# Nanobody swaps against a PadR family transcriptional regulator

Target, a PadR family transcriptional regulator: MKFRKELLGGTTGTLILSILSRSPAHGYEIVRAINEESSGLLEWKEATIYPALHRLEKSGYLKGHWQEIPNGRKRRVYSLTSSGKKALNDQSREWEQYSSIVNRVLGVNHV

Starting nanobody, numbered sequentially along the chain: EVQLVESGGGLVQPGGSLRLSCAASGRTSSIYAMGWFRQAPGKGRELVASILSDGGPTYYPDSVEGRFTISRDNAKRMVYLQMNSLRAEDTAVYYCAAISRSSRGLRYDYWGQGTQVTVSS

Backbone model:
Amino acid sequence: MKFRKELLGGTTGTLILSILSRSPAHGYEIVRAINEESSGLLEWKEATIYPALHRLEKSGYLKGHWQEIPNGRKRRVYSLTSSGKKALNDQSREWEQYSSIVNRVLGVNHV
Amino acid sequence: EVQLVESGGGLVQPGGSLRLSCAASGRTSSIYAMGWFRQAPGKGRELVASILSDGGPTYYPDSVEGRFTISRDNAKRMVYLQMNSLRAEDTAVYYCAAISRSSRGLRYDYWGQGTQVTVSS
Repeated sequence: MKFRKELLGGTTGTLILSILSRSPAHGYEIVRAINEESSGLLEWKEATIYPALHRLEKSGYLKGHWQEIPNGRKRRVYSLTSSGKKALNDQSREWEQYSSIVNRVLGVNHV
Repeated sequence: EVQLVESGGGLVQPGGSLRLSCAASGRTSSIYAMGWFRQAPGKGRELVASILSDGGPTYYPDSVEGRFTISRDNAKRMVYLQMNSLRAEDTAVYYCAAISRSSRGLRYDYWGQGTQVTVSS
């Protein structure tokens, strides 16, 4: 099932913040985690999340770290900042309120 | 299977320090990340520190940042939580937890039994 781009784009940043609230992670691990939790229905790819990661980093909500591993290779690992954690909490509350209003207007009841 | 055993809890005065240890055993090569959680009576569990198994950045919430430090010794299969400048609100049961590489959604699937930390004058 594919969702409209407008619907998906509104939550991409919040979902990234949610994953990073559990652990620092590489971009591909964030993609894997979301695809696993959505049972593949969101169909995220690395190309999907890197623009959002860049925007979140520019906003100060997360930061990337170059990590050197034993064989001399480097990888970029992302972690939440204090403002990123606050943004996640605020956005989660906003989503809860917004989704409740939308469901009420649409006549979709949830238990 | 991964088993986690915490140690180092106890009674300490405000402003004091404690170092918690977490010994990991079993399939420790499958561990992606380790974290420390705490749970005060009547409250939910709160992540207070996390670290990737292969190094890299650490994470701390604002409530403990600057006071708590997570570290690891992969050769000994140990993870530590150094807690400085302890306050009464840090009183809780502290749990070591792990994310396996096979865990769905980067969730903590393995947990220790917990160790009590009490900060009281």

All structures and binding outcomes here were predicted by computation, not measured in an assay.

## CDR2 and CDR3 contacts

The first candidate, with Leu52Asp, Thr58Arg and Leu106Met, was predicted to bind far more avidly than the starting nanobody. In CDR2, Leu52 had rested on target Pro24 and Val77. In the shifted pose, Asp52 formed a salt bridge with target Arg75 and a hydrogen bond with Gln67, although it lay near the like-charged Glu29.

Binder Thr58 had lacked a steady partner, whereas Arg58 paired with target Glu29, hydrogen-bonded to the Pro24 backbone and leaned on Gln67. In CDR3, position 106 moved from target Ala33 to Ser23 and Glu29. Complementary charges plausibly helped, but no swap was tested alone. All three were kept in what became the current lead.

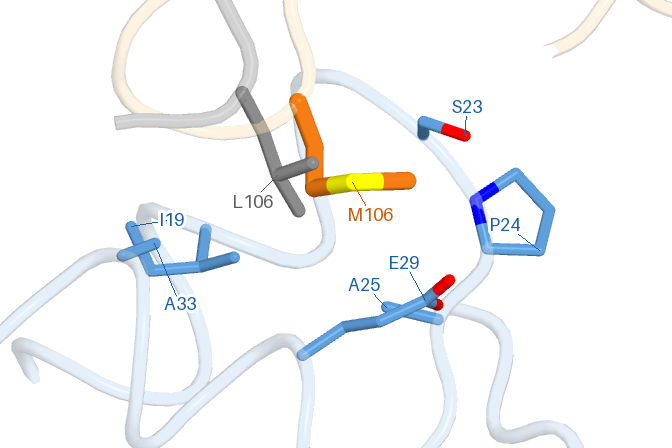
Leu106Met near target Ser23, Glu29 and Ala33, with the old side chain gray, the new one orange and target residues blue. Here and below, any dashes link polar atoms that lie close in one sampled model; the text follows the consensus of the predictions, so the two can differ.

Gly105Ile and Met106Arg: predicted binding deteriorated sharply versus the current lead. The binder's Gly105 backbone had hydrogen-bonded to target Arg22. The candidate could not be placed reliably, so its new contacts were unknown.

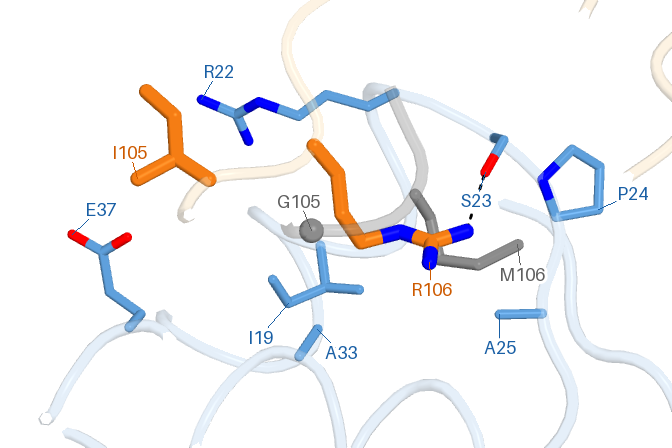
Met106Arg and Gly105Ile near target Ile19, Arg22 and Ser23.

For Gly56Asn, Arg58His and Ile99Gln, the computed outcome against the current lead was a loss. Binder Asn56 and Gln99 turned glancing contacts into hydrogen bonds, with target Gln67 (through backbone) and Ser23 respectively. His58 lay against target Pro24 and Val77 without arginine's salt bridge or hydrogen bond. Losing that long, charged side chain may have outweighed the additions.

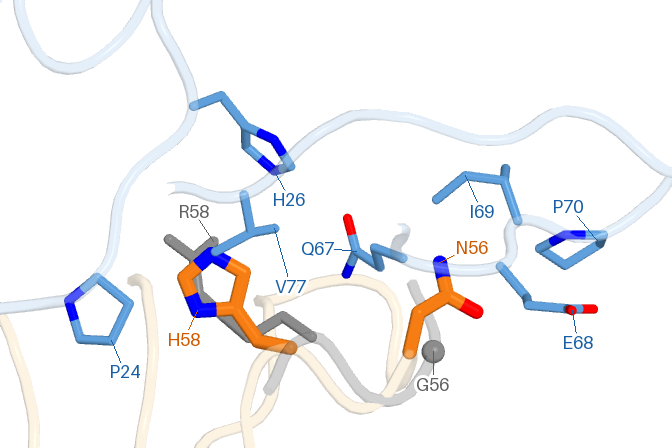
Arg58His and Gly56Asn near target Pro24, Gln67 and Val77.

## CDR1 and its neighboring loops

Tyr32Leu, Arg104Lys and Gly105Ile together were a large loss for predicted binding. In CDR1, Tyr32 had hydrogen-bonded to target Glu29 and Arg32, which a leucine side chain cannot do. Binder Arg104 had bonded to the backbone of target Glu36 and touched Glu37. No dependable pose emerged to show which change mattered.

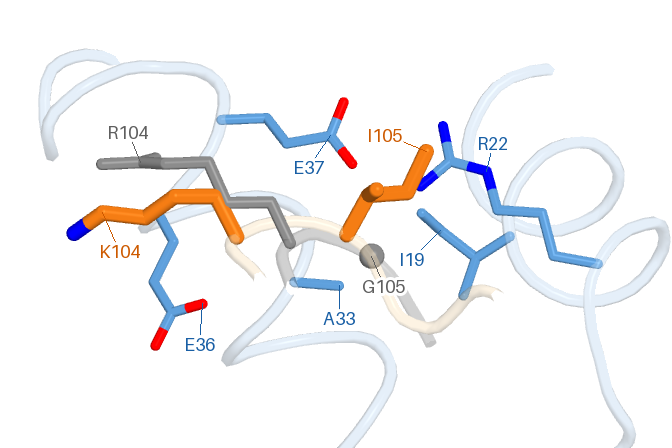
Arg104Lys and Gly105Ile laid onto the current lead's pose, near target Arg22, Glu36 and Glu37.

Modelling estimated that Tyr32Lys, Pro57Val and Tyr59Leu greatly diminished binding. Binder Lys32 formed a salt bridge with target Glu29 and bonded to the Pro24 backbone, but the pose shifted and binder Arg58 lost those same interactions. Val57 traded a backbone hydrogen bond to target Gln67 for contact with Pro24, His65 and Val77. Leu59 left target His65 and Ser79 for Ser21 and Leu80. The new charge pair seemed merely to replace an existing one.

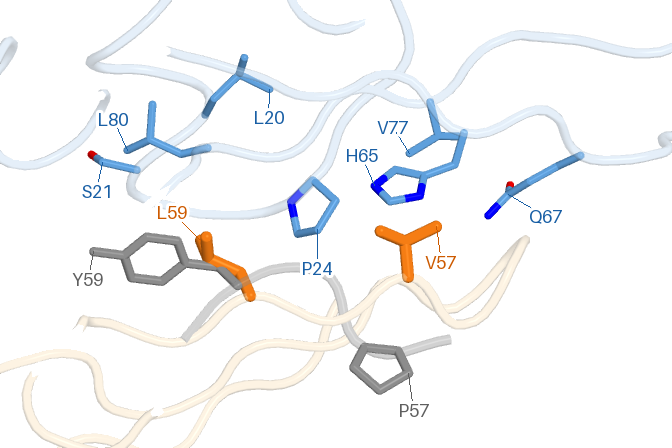
Tyr59Leu and Pro57Val near target Pro24, His65 and Leu80, with the old binder laid onto the new pose.

## The surfaces around target Pro24 and Arg22

The binder with Asp52Trp, Arg58Thr and Tyr59Ile was expected to bind far less avidly than the current lead. Trp52 settled against target Pro24, His26 and Val77, and Ile59 against Pro24, His65 and Val77, while Thr58 found no lasting contact. The salt bridges to target Arg75 and Glu29 were gone, and nonpolar contact apparently could not compensate.

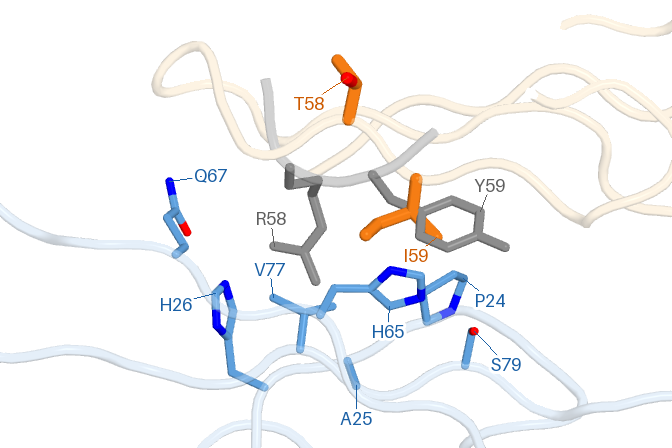
Tyr59Ile and Arg58Thr near target Pro24, His65 and Val77.

Tyr59Leu, Ile99Lys and Met106Glu: modelled binding fell steeply versus the current lead. Binder Tyr59 had covered target Pro24, His65 and Ser79, while Ile99 had only grazed Ser23. Since Met106 had lain against target Glu29, a glutamate there might be repelled, though the pose was too uncertain to confirm this.

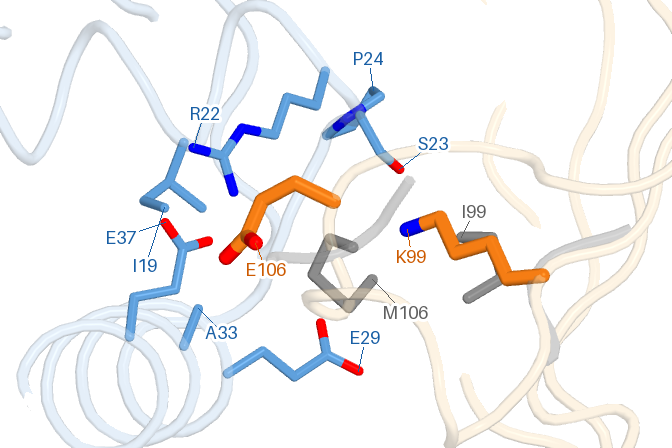
Met106Glu and Ile99Lys laid onto the current lead's pose, near target Ser23 and Glu29.

Compared with the current lead, the predicted outcome for Tyr59Leu, Gly105Val and Tyr108Leu was a large loss. Two aromatic rings were removed from the binder, although Tyr108 had only brushed target Arg22 and Ser23. Without a trustworthy pose, the cause remained open.

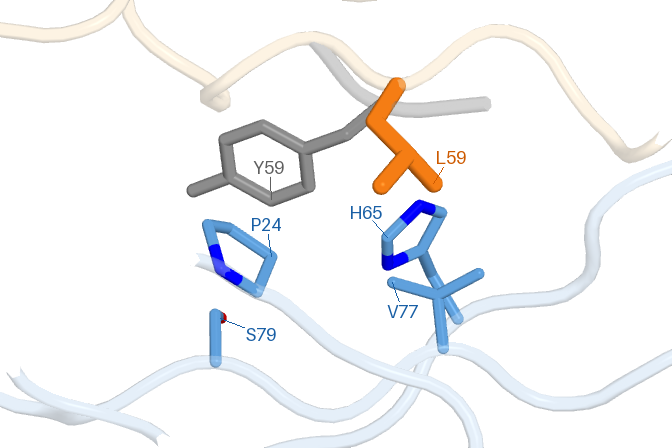
Tyr59Leu laid onto the current lead's pose, near target Pro24, His65 and Ser79.

Met34Val with Gly105Ala was a large loss for computed binding. Met34, in CDR1, had made no stable target contact, so any effect there was probably indirect. Ala105 might have disturbed the backbone bond to target Arg22, but no reliable structure was available to explain the result.

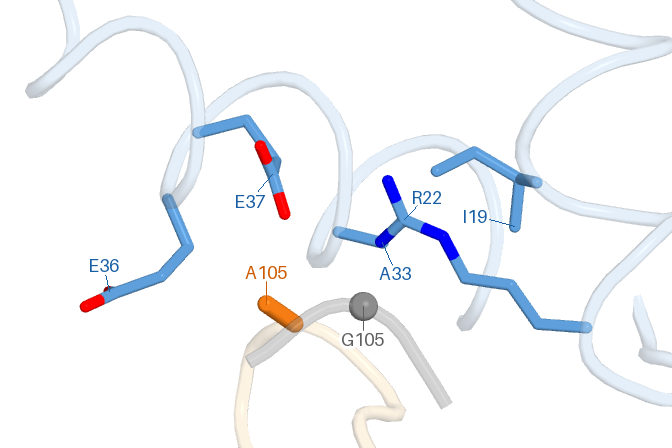
Gly105Ala near target Arg22, Ala33 and Glu37.

## CDR2 and the target's strands

The calculations estimated that Arg58Tyr and Ile99Ser greatly weakened binding. Tyrosine could not supply the positive charge that binder Arg58 had offered target Glu29, whereas Ile99 had little contact to lose. That made position 58 the likelier cause, although the candidate's placement was unresolved.

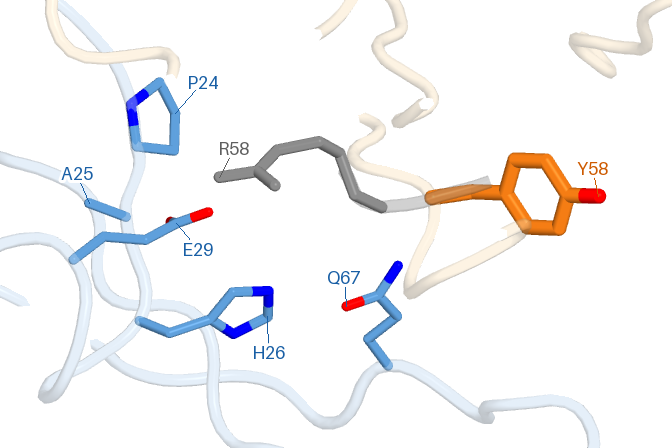
Arg58Tyr laid onto the current lead's pose, near target Pro24, Glu29 and Gln67.

The binder with Pro57Met and Tyr59Ser was predicted to bind far less avidly than the current lead. Its position on the target was uncertain. Pro57 had made a backbone hydrogen bond to target Gln67 and may have stiffened CDR2, while serine was probably too small to cover the surface under Tyr59.

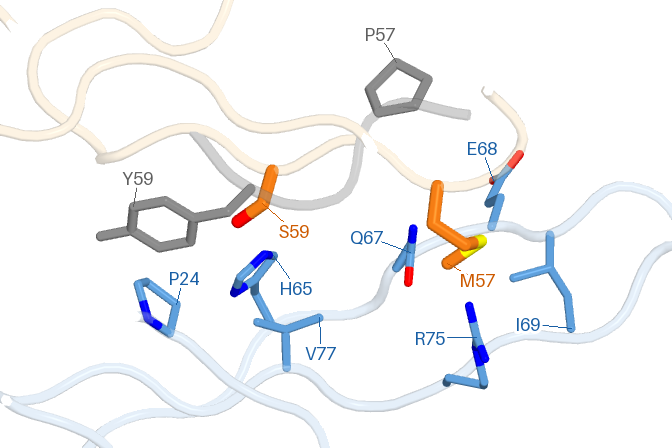
Pro57Met and Tyr59Ser laid onto the current lead's pose, near target Pro24, His65 and Gln67.

Tyr32Lys and Tyr59Asn: computed binding deteriorated greatly versus the current lead. The binder gave up one ring beside target Glu29 and Arg32 and another over Pro24 and His65. Losing both broad contacts was a plausible cause, but no convincing pose showed what replaced them.

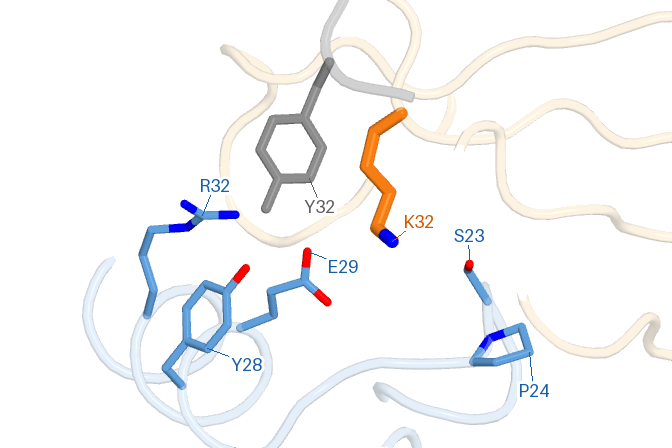
Tyr32Lys near target Tyr28, Glu29 and Arg32.

For Arg58Asp, Tyr59Ser and Gly105Ala, the modelled result relative to the current lead was a heavy loss. Asp58 reversed the charge that had paired with target Glu29, and Ser59 removed the ring over target Pro24. Repulsion and lost contact could only be inferred, because the complex was poorly defined.

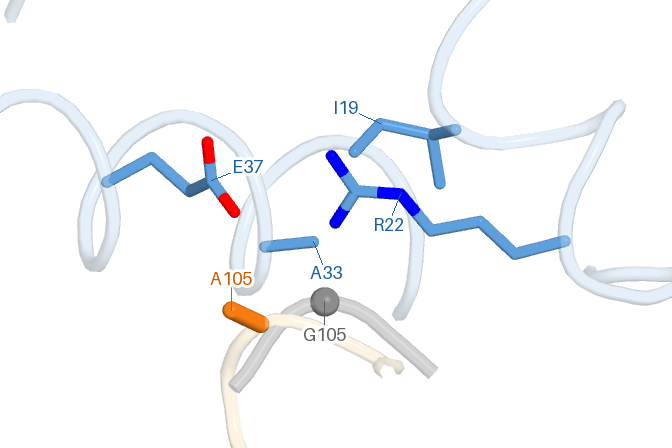
Gly105Ala near target Ile19, Arg22, Ala33 and Glu37.

## CDR3 and the target's helices

Arg58Met, Gly105Ser and Met106Leu amounted to a large loss for predicted binding. Binder Ser105 kept the backbone bond to target Arg22 and reached Glu37, while Leu106 kept Glu29 but lost Ser23. Met58 touched target His26, Gln67 and Val77 and made a backbone bond with His65. Even with new hydrogen bonds from binder Asp52 and Gly56, these contacts apparently did not replace arginine's hold on target Glu29 and Pro24.

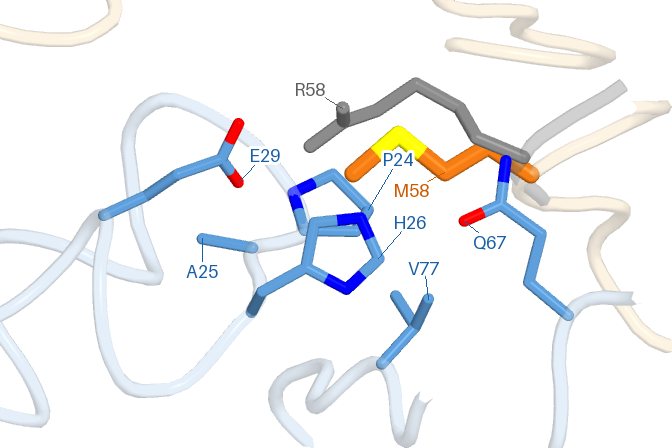
Arg58Met near target His26, Glu29, Gln67 and Val77.

Modelling indicated that Gly105Leu and Arg107Lys strongly diminished binding. Binder Leu105 touched target Glu37 but lost the backbone bond to Arg22. Lys107 stayed against target Arg22 without arginine's salt bridge to Glu37, and binder Met106 slipped off target Ser23. The lost polar links probably cost more than leucine added.

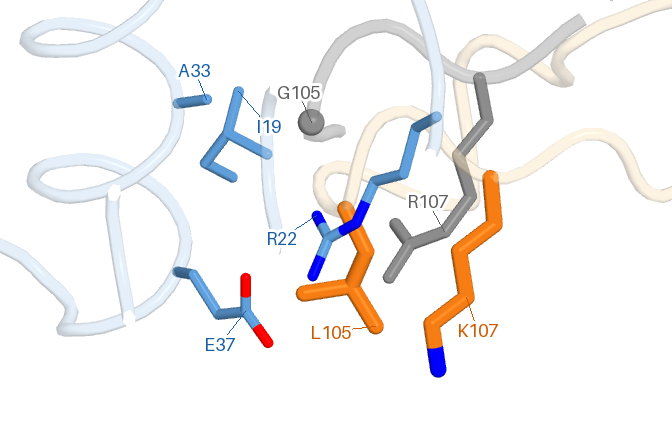
Gly105Leu and Arg107Lys near target Arg22 and Glu37.

The binder with Gly56Thr and Gly105Pro was expected to bind more avidly than the current lead. Gly56 had scarcely reached target Gln67, whereas Thr56 rested on both Gln67 and Ile69. Pro105 preserved the backbone bond to target Arg22 while fitting against Ala33, Glu36 and Glu37. Binder Arg104 gained a salt bridge with target Glu37, though it also approached the like-charged Arg22. Proline may have held CDR3 in a suitable shape, but its share could not be separated from threonine's. Both swaps were kept.

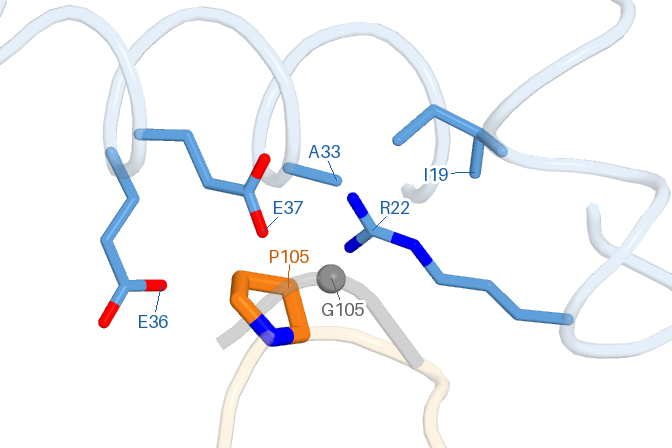
Gly105Pro near target Arg22, Ala33, Glu36 and Glu37.

## The whole interface

The best design overall carried Leu52Asp, Gly56Thr, Thr58Arg, Gly105Pro and Leu106Met. It was predicted to bind far better than the starting nanobody, and its interface was modelled with confidence.

Final sequence: EVQLVESGGGLVQPGGSLRLSCAASGRTSSIYAMGWFRQAPGKGRELVASIDSDGTPRYYPDSVEGRFTISRDNAKRMVYLQMNSLRAEDTAVYYCAAISRSSRPMRYDYWGQGTQVTVSS

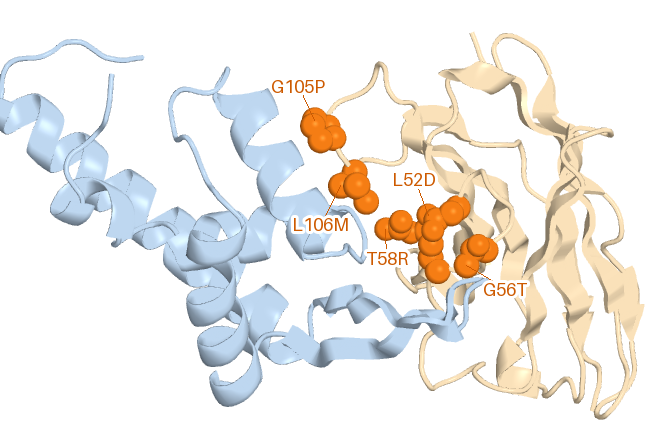
The final complex, with the target pale blue, the binder pale orange and side chains that differ from the start as orange spheres.

The predictions favored complementary charges in CDR2: an acidic residue at binder position 52 for target Arg75, and arginine at 58 for target Glu29 and the Pro24 backbone. Between them, Thr56 added contact with target Gln67 and Ile69, and Pro57 supplied a backbone bond to Gln67. The favored binder also retained two aromatic residues, with Tyr32 hydrogen-bonding to target Glu29 and Arg32, and Tyr59 covering target Pro24, His65, Val77 and Ser79.

In CDR3, the predictions favored a positive Arg104 beside target Glu37, a compact, rigid Pro105 that kept its backbone bond to target Arg22, and a flexible, nonpolar Met106 against target Ile19, Ser23 and Glu29.

They disfavored trading salt bridges for nonpolar contact, and every candidate that replaced binder Tyr32, Arg58 or Tyr59 fared worse. At binder position 105, alanine, serine, valine, leucine and isoleucine appeared only in candidates with weaker predicted binding, although proline showed that a side chain could fit. Because swaps always came in groups, these preferences are better supported as combinations than as rules for single residues.